Substitutions in a minibinder against a TNase-like protein

The target is a TNase-like domain-containing protein from Bacteroidota, possibly a single domain of it.

Target sequence: MTKKKKEVRALKTFTGKVTAIKDGDTFEVLYDGEPERVRLAEIDCPESAQPYGKKAKQFASDLCFGKTVTVASGSKRDRYGRVVGTVTTEDGVNVNEALVKAGYAWHYKDYSDNAQIGVFEEEARQKGLGLWADSKPTPPWEWRKNKRKKK

Starting binder: SLKDLSDAELNARFVRMYRWMNSDDDGGDGGEGDEDPAAAIRRYRADPEVNAQYEEFVRIVRSQ

Predicted complex (target, then binder):
Amino acid sequence: MTKKKKEVRALKTFTGKVTAIKDGDTFEVLYDGEPERVRLAEIDCPESAQPYGKKAKQFASDLCFGKTVTVASGSKRDRYGRVVGTVTTEDGVNVNEALVKAGYAWHYKDYSDNAQIGVFEEEARQKGLGLWADSKPTPPWEWRKNKRKKK
Amino acid sequence: SLKDLSDAELNARFVRMYRWMNSDDDGGDGGEGDEDPAAAIRRYRADPEVNAQYEEFVRIVRSQ
Repeated sequence: MTKKKKEVRALKTFTGKVTAIKDGDTFEVLYDGEPERVRLAEIDCPESAQPYGKKAKQFASDLCFGKTVTVASGSKRDRYGRVVGTVTTEDGVNVNEALVKAGYAWHYKDYSDNAQIGVFEEEARQKGLGLWADSKPTPPWEWRKNKRKKK
Repeated sequence: SLKDLSDAELNARFVRMYRWMNSDDDGGDGGEGDEDPAAAIRRYRADPEVNAQYEEFVRIVRSQ
């Protein structure tokens, strides 16, 4: 029997516990008894199979798995039904920014004009942090494009 | 209410979440040709890392 999709909630800001980390920028957050799939706004982490993908996932997990977070979004969902937003831990850590500062995410410039995220990425590049230890890292959007072409 | 979920309901939630985590599809449940959740749970939990994930998932959900 095909499971019916639940009615889509219009969510601007909500608080819930992180029950899954799919990759560095994609989480499941349990809010009001229902899971919400959350995509971190403005950044792009390496895919799980991509170099540094597992490290980005582990970094995100260490920050917020099993913890209560606040998700702030523009109330729109992407075409996959994910809430696209900024995730902040109870002690005030902006998870989106922390990933970029540590060298585990790119500023996703096609979807973000946030100059501060760009500064954090540049600082991580200059320090050779995380994925920036590689002289020619492949951006995740190029990795995804290349994977689709080789099917 | 989540505190009232049976073990079977918790297991079904875990299976759905775990399949999503391991799918290539950002929006999918990963579940073409769905195996019975009870059988899936037994198979998944045979891997100690996955069993640890299961136990933590149950702890989190039941704390709600």

All structures and binding outcomes here are computed predictions, not measurements.

Candidate 1. The starting binder, our initial reference, takes S to G at position 23, G to D at 28 and S to Q at 63. Loop residues S23 and G28 make backbone hydrogen bonds to the target's K22 and R37, respectively, and S63 hydrogen-bonds to its K17. Following these substitutions, the binder is predicted to bind much more weakly. G23 keeps its bond, but D28 loses contact and Q63 only grazes K17. The lost bonds may matter, though no substitution is tested alone.

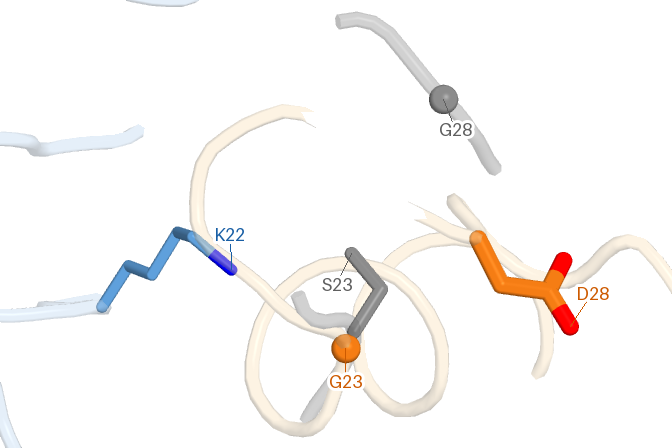
Positions 23 (S to G) and 28 (G to D) with target K22, showing old side chains in gray, new ones in orange and target residues in blue. Throughout, dashed lines are the polar contacts of just the one model drawn; some don't hold up in repeat predictions, and the text doesn't count them.

Candidate 2. Next comes W to Y at position 20, in helix 1. W20 lies against the target's K22, T26, F27, E28 and R37, and its backbone hydrogen-bonds to K22. The substitution renders the modeled binder far less sticky. No reliable pose emerges, suggesting that tyrosine's smaller ring cannot cover this strand surface as tryptophan does.

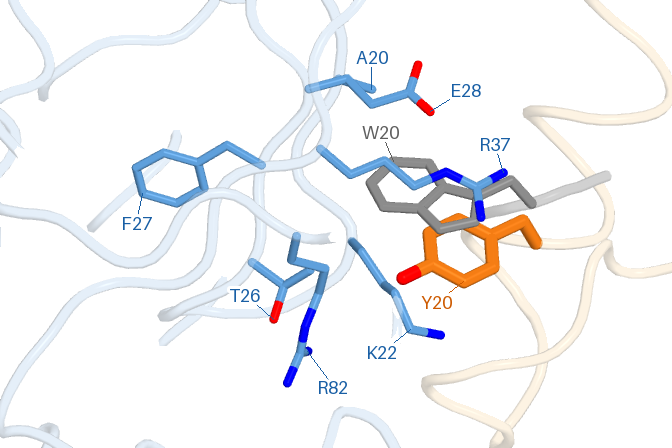
W to Y at position 20, with target K22, T26, F27, E28 and R37.

Candidate 3. This combines R to D at position 16, S to N at 23 and D to V at 25. R16 brushes the target's R37, while S23 bonds to its K22 and D25 skims it. With these substitutions, predicted binding weakens. The pose shifts, and salt bridges form from D16 to target R37 and from R13 to target E34. These apparently cannot compensate as N23 loses the K22 bond and V25 loses contact.

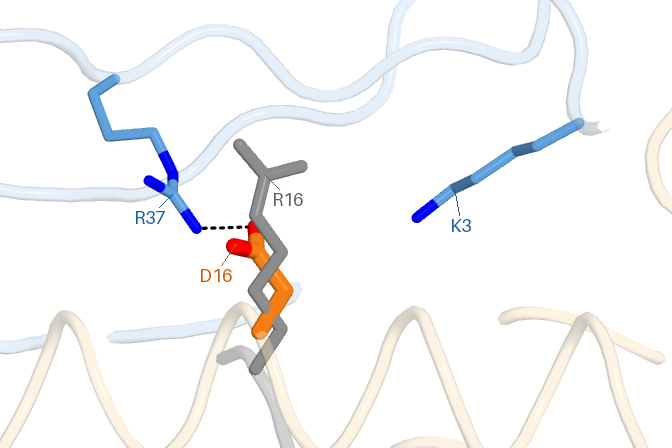
R to D at position 16, with target K3 and R37.

Candidate 4. The substitution is L to D at position 2, where the leucine rests on the target's L30 and G33. It makes predicted binding weaker. D2 keeps G33 but loses L30, although R13 gains a salt bridge to target E34. A short, charged side chain probably suits this hydrophobic contact poorly.

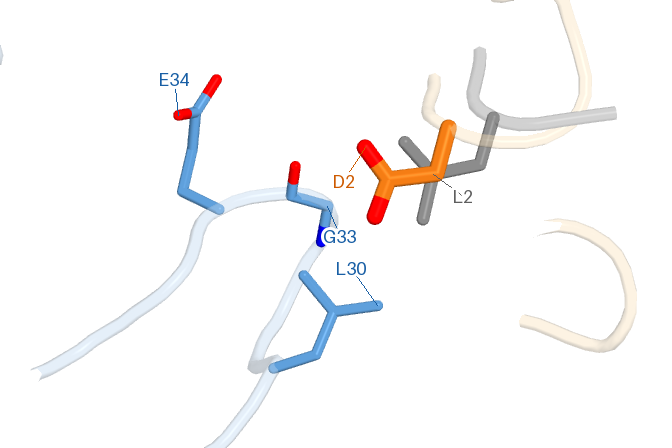
L to D at position 2, with target L30, G33 and E34.

Candidate 5. Here we have D to G at position 25, G to D at 27 and A to E at 39. D25 and G27 only graze the target's K22 and Y80, respectively, and A39 has no lasting contact. The predicted binding outlook is neutral, so the reference stays. D27 settles against Y80, while G25 and E39 engage nothing, suggesting peripheral positions.

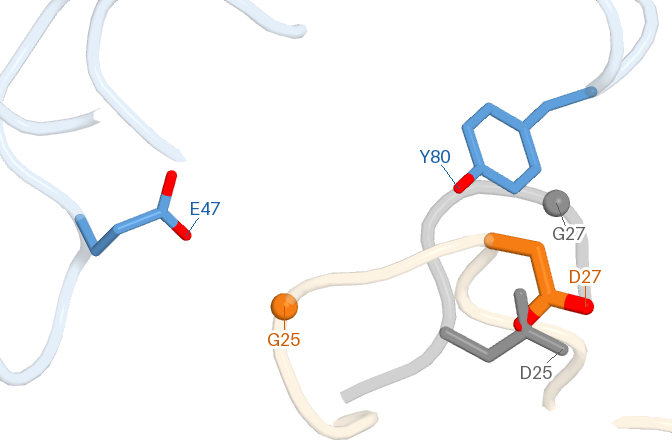
G to D at position 27 and D to G at 25, with target E47 and Y80.

Candidate 6. Now consider M to Q at position 21, where the helix 1 methionine leans on the target's A20. This pushes predicted binding upward, and the candidate becomes the reference. Q21 packs against target I21 and hydrogen-bonds to its backbone. The amide likely satisfies an exposed backbone group in a way methionine cannot.

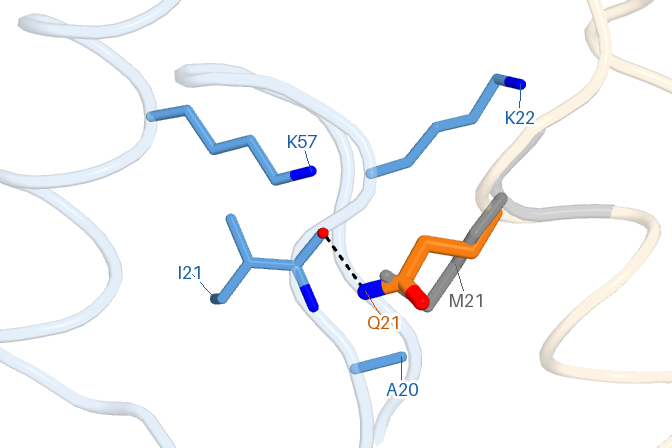
M to Q at position 21, with target A20, I21, K22 and K57.

Candidate 7. The reference takes W to Y at position 20, Q to F at 21 and G to D at 27. W20 covers the target's strands around K22, Q21 bonds to its I21, and G27 brushes its Y80. Following these substitutions, modeled binding is far weaker, with no dependable pose. Y20 alone did this in candidate 2, so we learn little about the other two.

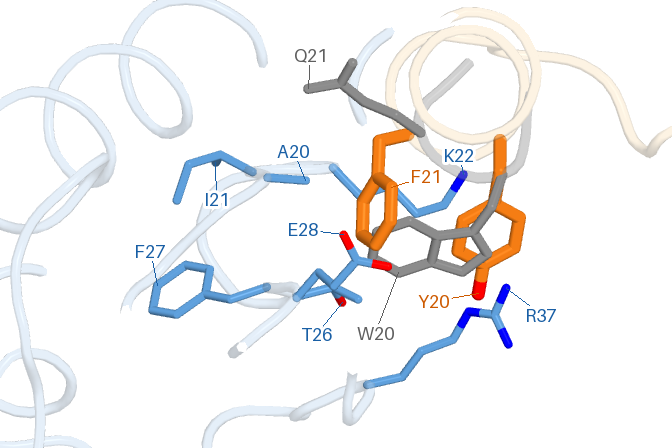
W to Y at position 20 and Q to F at 21, with target A20, I21, K22 and E28.

Candidate 8. This brings D to P at position 26, E to Q at 56 and R to A at 59. Loop residue D26 touches the target's Y80 and forms a salt bridge with its R82. In helix 3, E56 meets target F65 and R59 skims target G66. The modeled binder comes out stickier and becomes the reference. P26 retains both neighbors without the salt bridge, Q56 stays on F65, and A59 has no contact. I60 and Q64 gain packing against target F65 and K17, respectively. A stiffer loop or a better seated helix 3 could explain the gain.

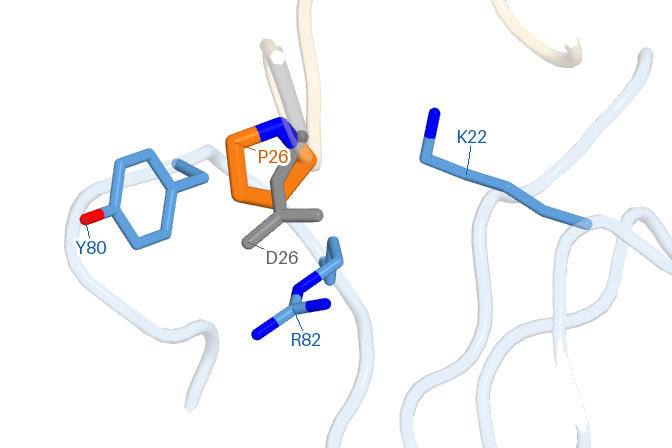
D to P at position 26, with target K22, Y80 and R82.

Candidate 9. The substitutions are L to Q at position 2, R to M at 13 and F to L at 57. L2 rests on the target's L30 and G33, R13 hydrogen-bonds to the G33 backbone, and F57 covers target T19. With these, predicted binding weakens sharply. L57 keeps T19, but Q2 disengages, M13 trades its bond for packing on target P35, and Q64 leaves target K17 and L30. Hydrogen bonds gained by G27 and S63 seemingly cannot offset the looser grip around L30.

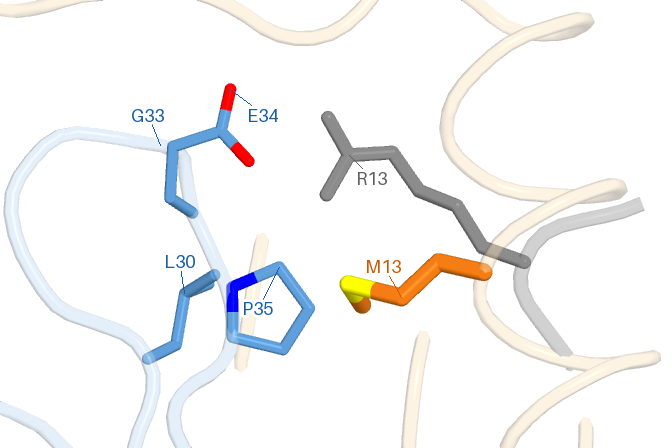
R to M at position 13, with target L30, G33, E34 and P35.

Candidate 10. Here the substitutions are Q to M at position 21, A to D at 38 and I to L at 60. Q21 bonds to the target's I21, A38 has no partner, and I60 nestles among target K17, T19, F65 and G66. They make predicted binding weaker. L60 keeps those neighbors and D38 stays free, but M21 offers only packing and F57 leaves T19. Despite new polar contacts from R13 and S63, losing the glutamine's bond plausibly contributes, in line with candidate 6.

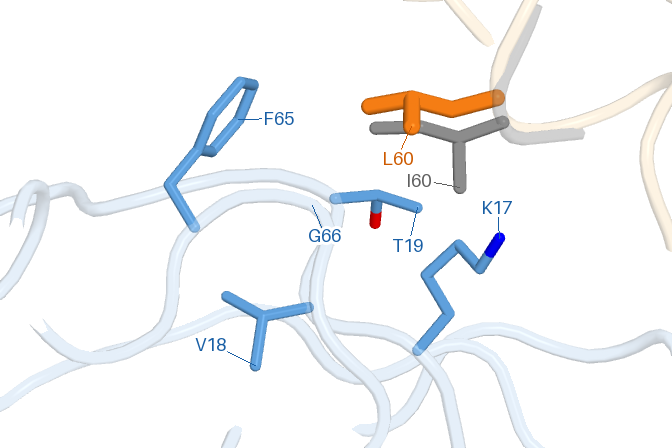
I to L at position 60, with target K17, T19, F65 and G66.

Candidate 11. We turn to P to V at position 37, a helix 2 site with no lasting target contact. The predicted outlook is neutral, and the reference stays. V37 also engages nothing, which probably explains the indifference.

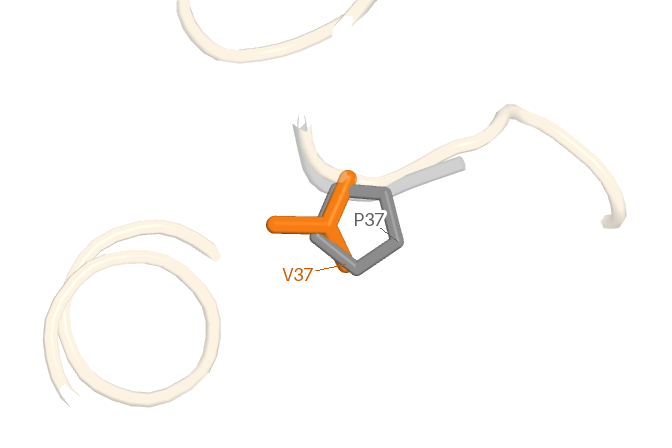
P to V at position 37, with no target residue near enough to draw.

Candidate 12. This combines R to H at position 16, S to T at 23 and G to N at 27. R16 grazes the target's R37, S23 bonds to its K22, and G27 skims its R37, Y80 and R82. Together they push predicted binding far downward. H16 and T23 preserve the old contacts, and N27 meets Y80. M17 and Q21 gain packing, but L2 and R13 release target G33 and P26 leaves R82. The substituted residues' own contacts do not explain so large a drop.

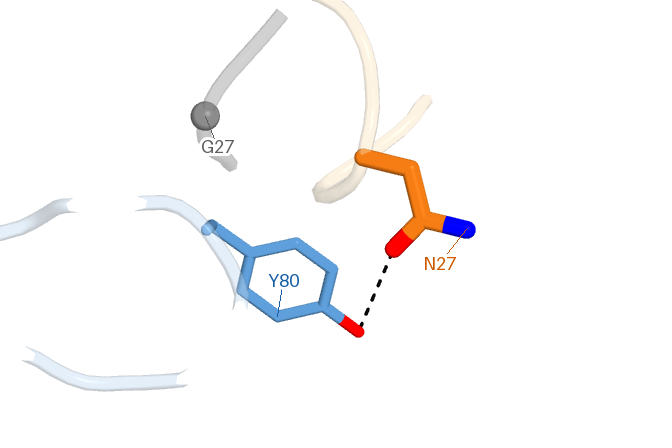
G to N at position 27 with target Y80, the old binder overlaid on the new pose.

Candidate 13. Next are E to Y at position 32, Q to V at 56 and I to Y at 60. E32 has no steady partner, Q56 touches the target's F65, and I60 sits among its K17, T19, F65 and G66. Following these substitutions, predicted binding is much weaker. In a different pose, V56 occupies I60's former patch, Y60 moves toward target L30 and bonds to the G33 backbone, and Y32 brushes target M1 and K4. Tyrosine may be too bulky for the original site at 60.

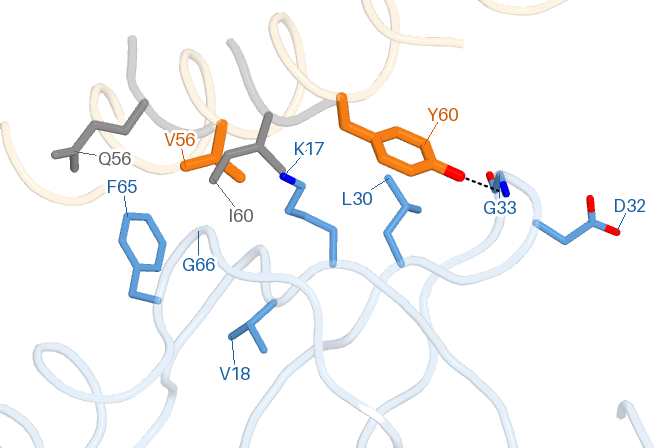
I to Y at position 60 and Q to V at 56, with target K17, L30, G33, F65 and G66.

Candidate 14. The reference takes R to Y at position 13, D to E at 24 and F to L at 57. R13 bonds to the target's G33, D24 forms a salt bridge with its K147, and F57 covers its T19. The modeled binder becomes less sticky. E24 and L57 keep their partners, while Y13 hydrogen-bonds to target E28 and rests on P35. The binder's N-terminus gains hydrogen bonds, but M17 and W20 lose packing on target E28 and F27, respectively, perhaps because tyrosine unsettles helix 1.

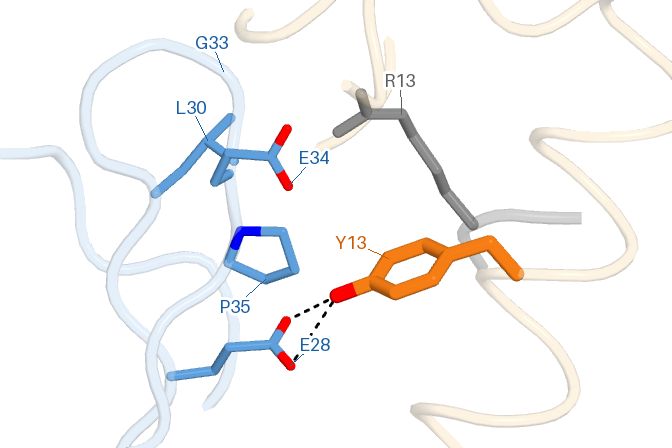
R to Y at position 13, with target E28, G33, E34 and P35.

Candidate 15. This brings G to D at position 28, D to S at 36 and A to R at 52. Only G28 has a steady contact, its backbone bond to the target's R37. With these substitutions, predicted binding improves, giving a new reference. None of the new residues holds the target, but D29's backbone takes over the R37 bond and Q21 packs against target K22. Meanwhile P26 leaves target R82, and R16 nears the like-charged R37. The benefit may be indirect, through loop shape. D28 also appeared in candidate 1, so it is evidently tolerable in some settings.

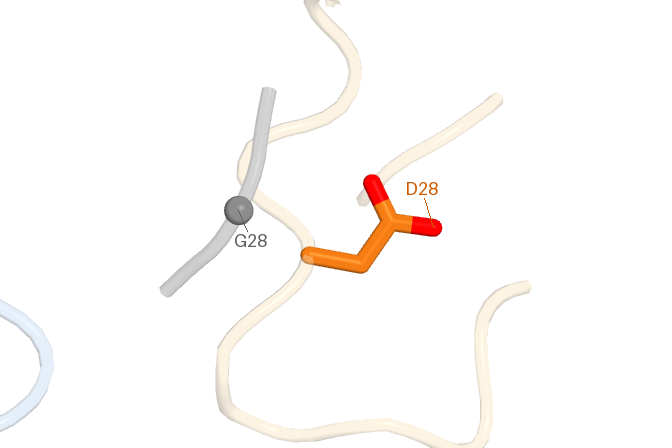
G to D at position 28, with no target residue near enough to draw.

Candidate 16. The substitutions are W to M at position 20, S to E at 23 and F to Y at 57. W20 spans the target's strands, S23 bonds to its K22, and F57 covers its T19. They make predicted binding far weaker, and no trustworthy pose results. Losing tryptophan is the likeliest cause, given candidate 2, though the others may contribute.

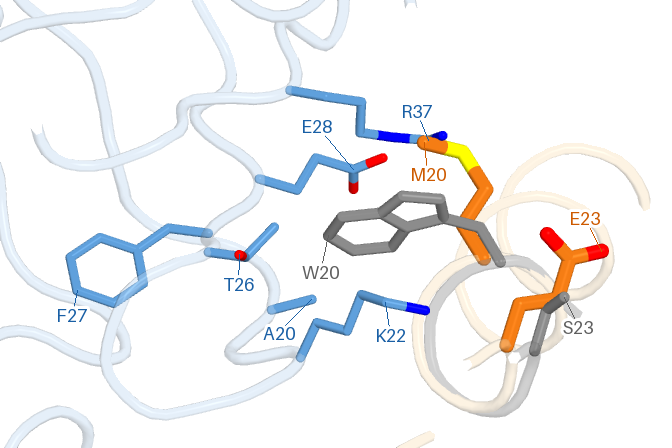
W to M at position 20 and S to E at 23, overlaid on the earlier pose, with target K22, T26, F27, E28 and R37.

The best design is candidate 15, which carries forward the substitutions of candidates 6 and 8. It has a confidently modeled interface and is predicted to bind far better than the starting binder.

Final binder: SLKDLSDAELNARFVRMYRWQNSDDPGDDGGEGDESPAAAIRRYRADPEVNRQYEQFVAIVRSQ

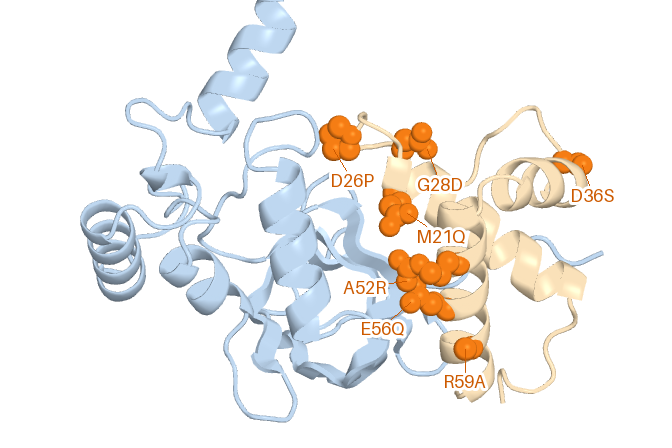
The final complex, with the target pale blue, the binder pale orange and side chains that differ from the start as orange spheres.

The predictions favor a binder that covers the target's strands with nonpolar side chains and hydrogen-bonds to exposed backbone. Single substitutions give the clearest lessons: tryptophan at binder position 20 over target K22, T26, F27, E28 and R37, glutamine at 21 to reach the backbone of target I21, and leucine at 2 against target L30.

Grouped substitutions give softer support for binder R13 at target G33, S23 at K22, P26 at Y80, and F57 and I60 on the patch around T19 and F65, with a neutral Q56 alongside. The predictions argue against a smaller side chain at 20, an acid at 2 and probably a bulky ring at 60. They also discourage trading packing for salt bridges, which repeatedly appear in designs with weaker modeled binding.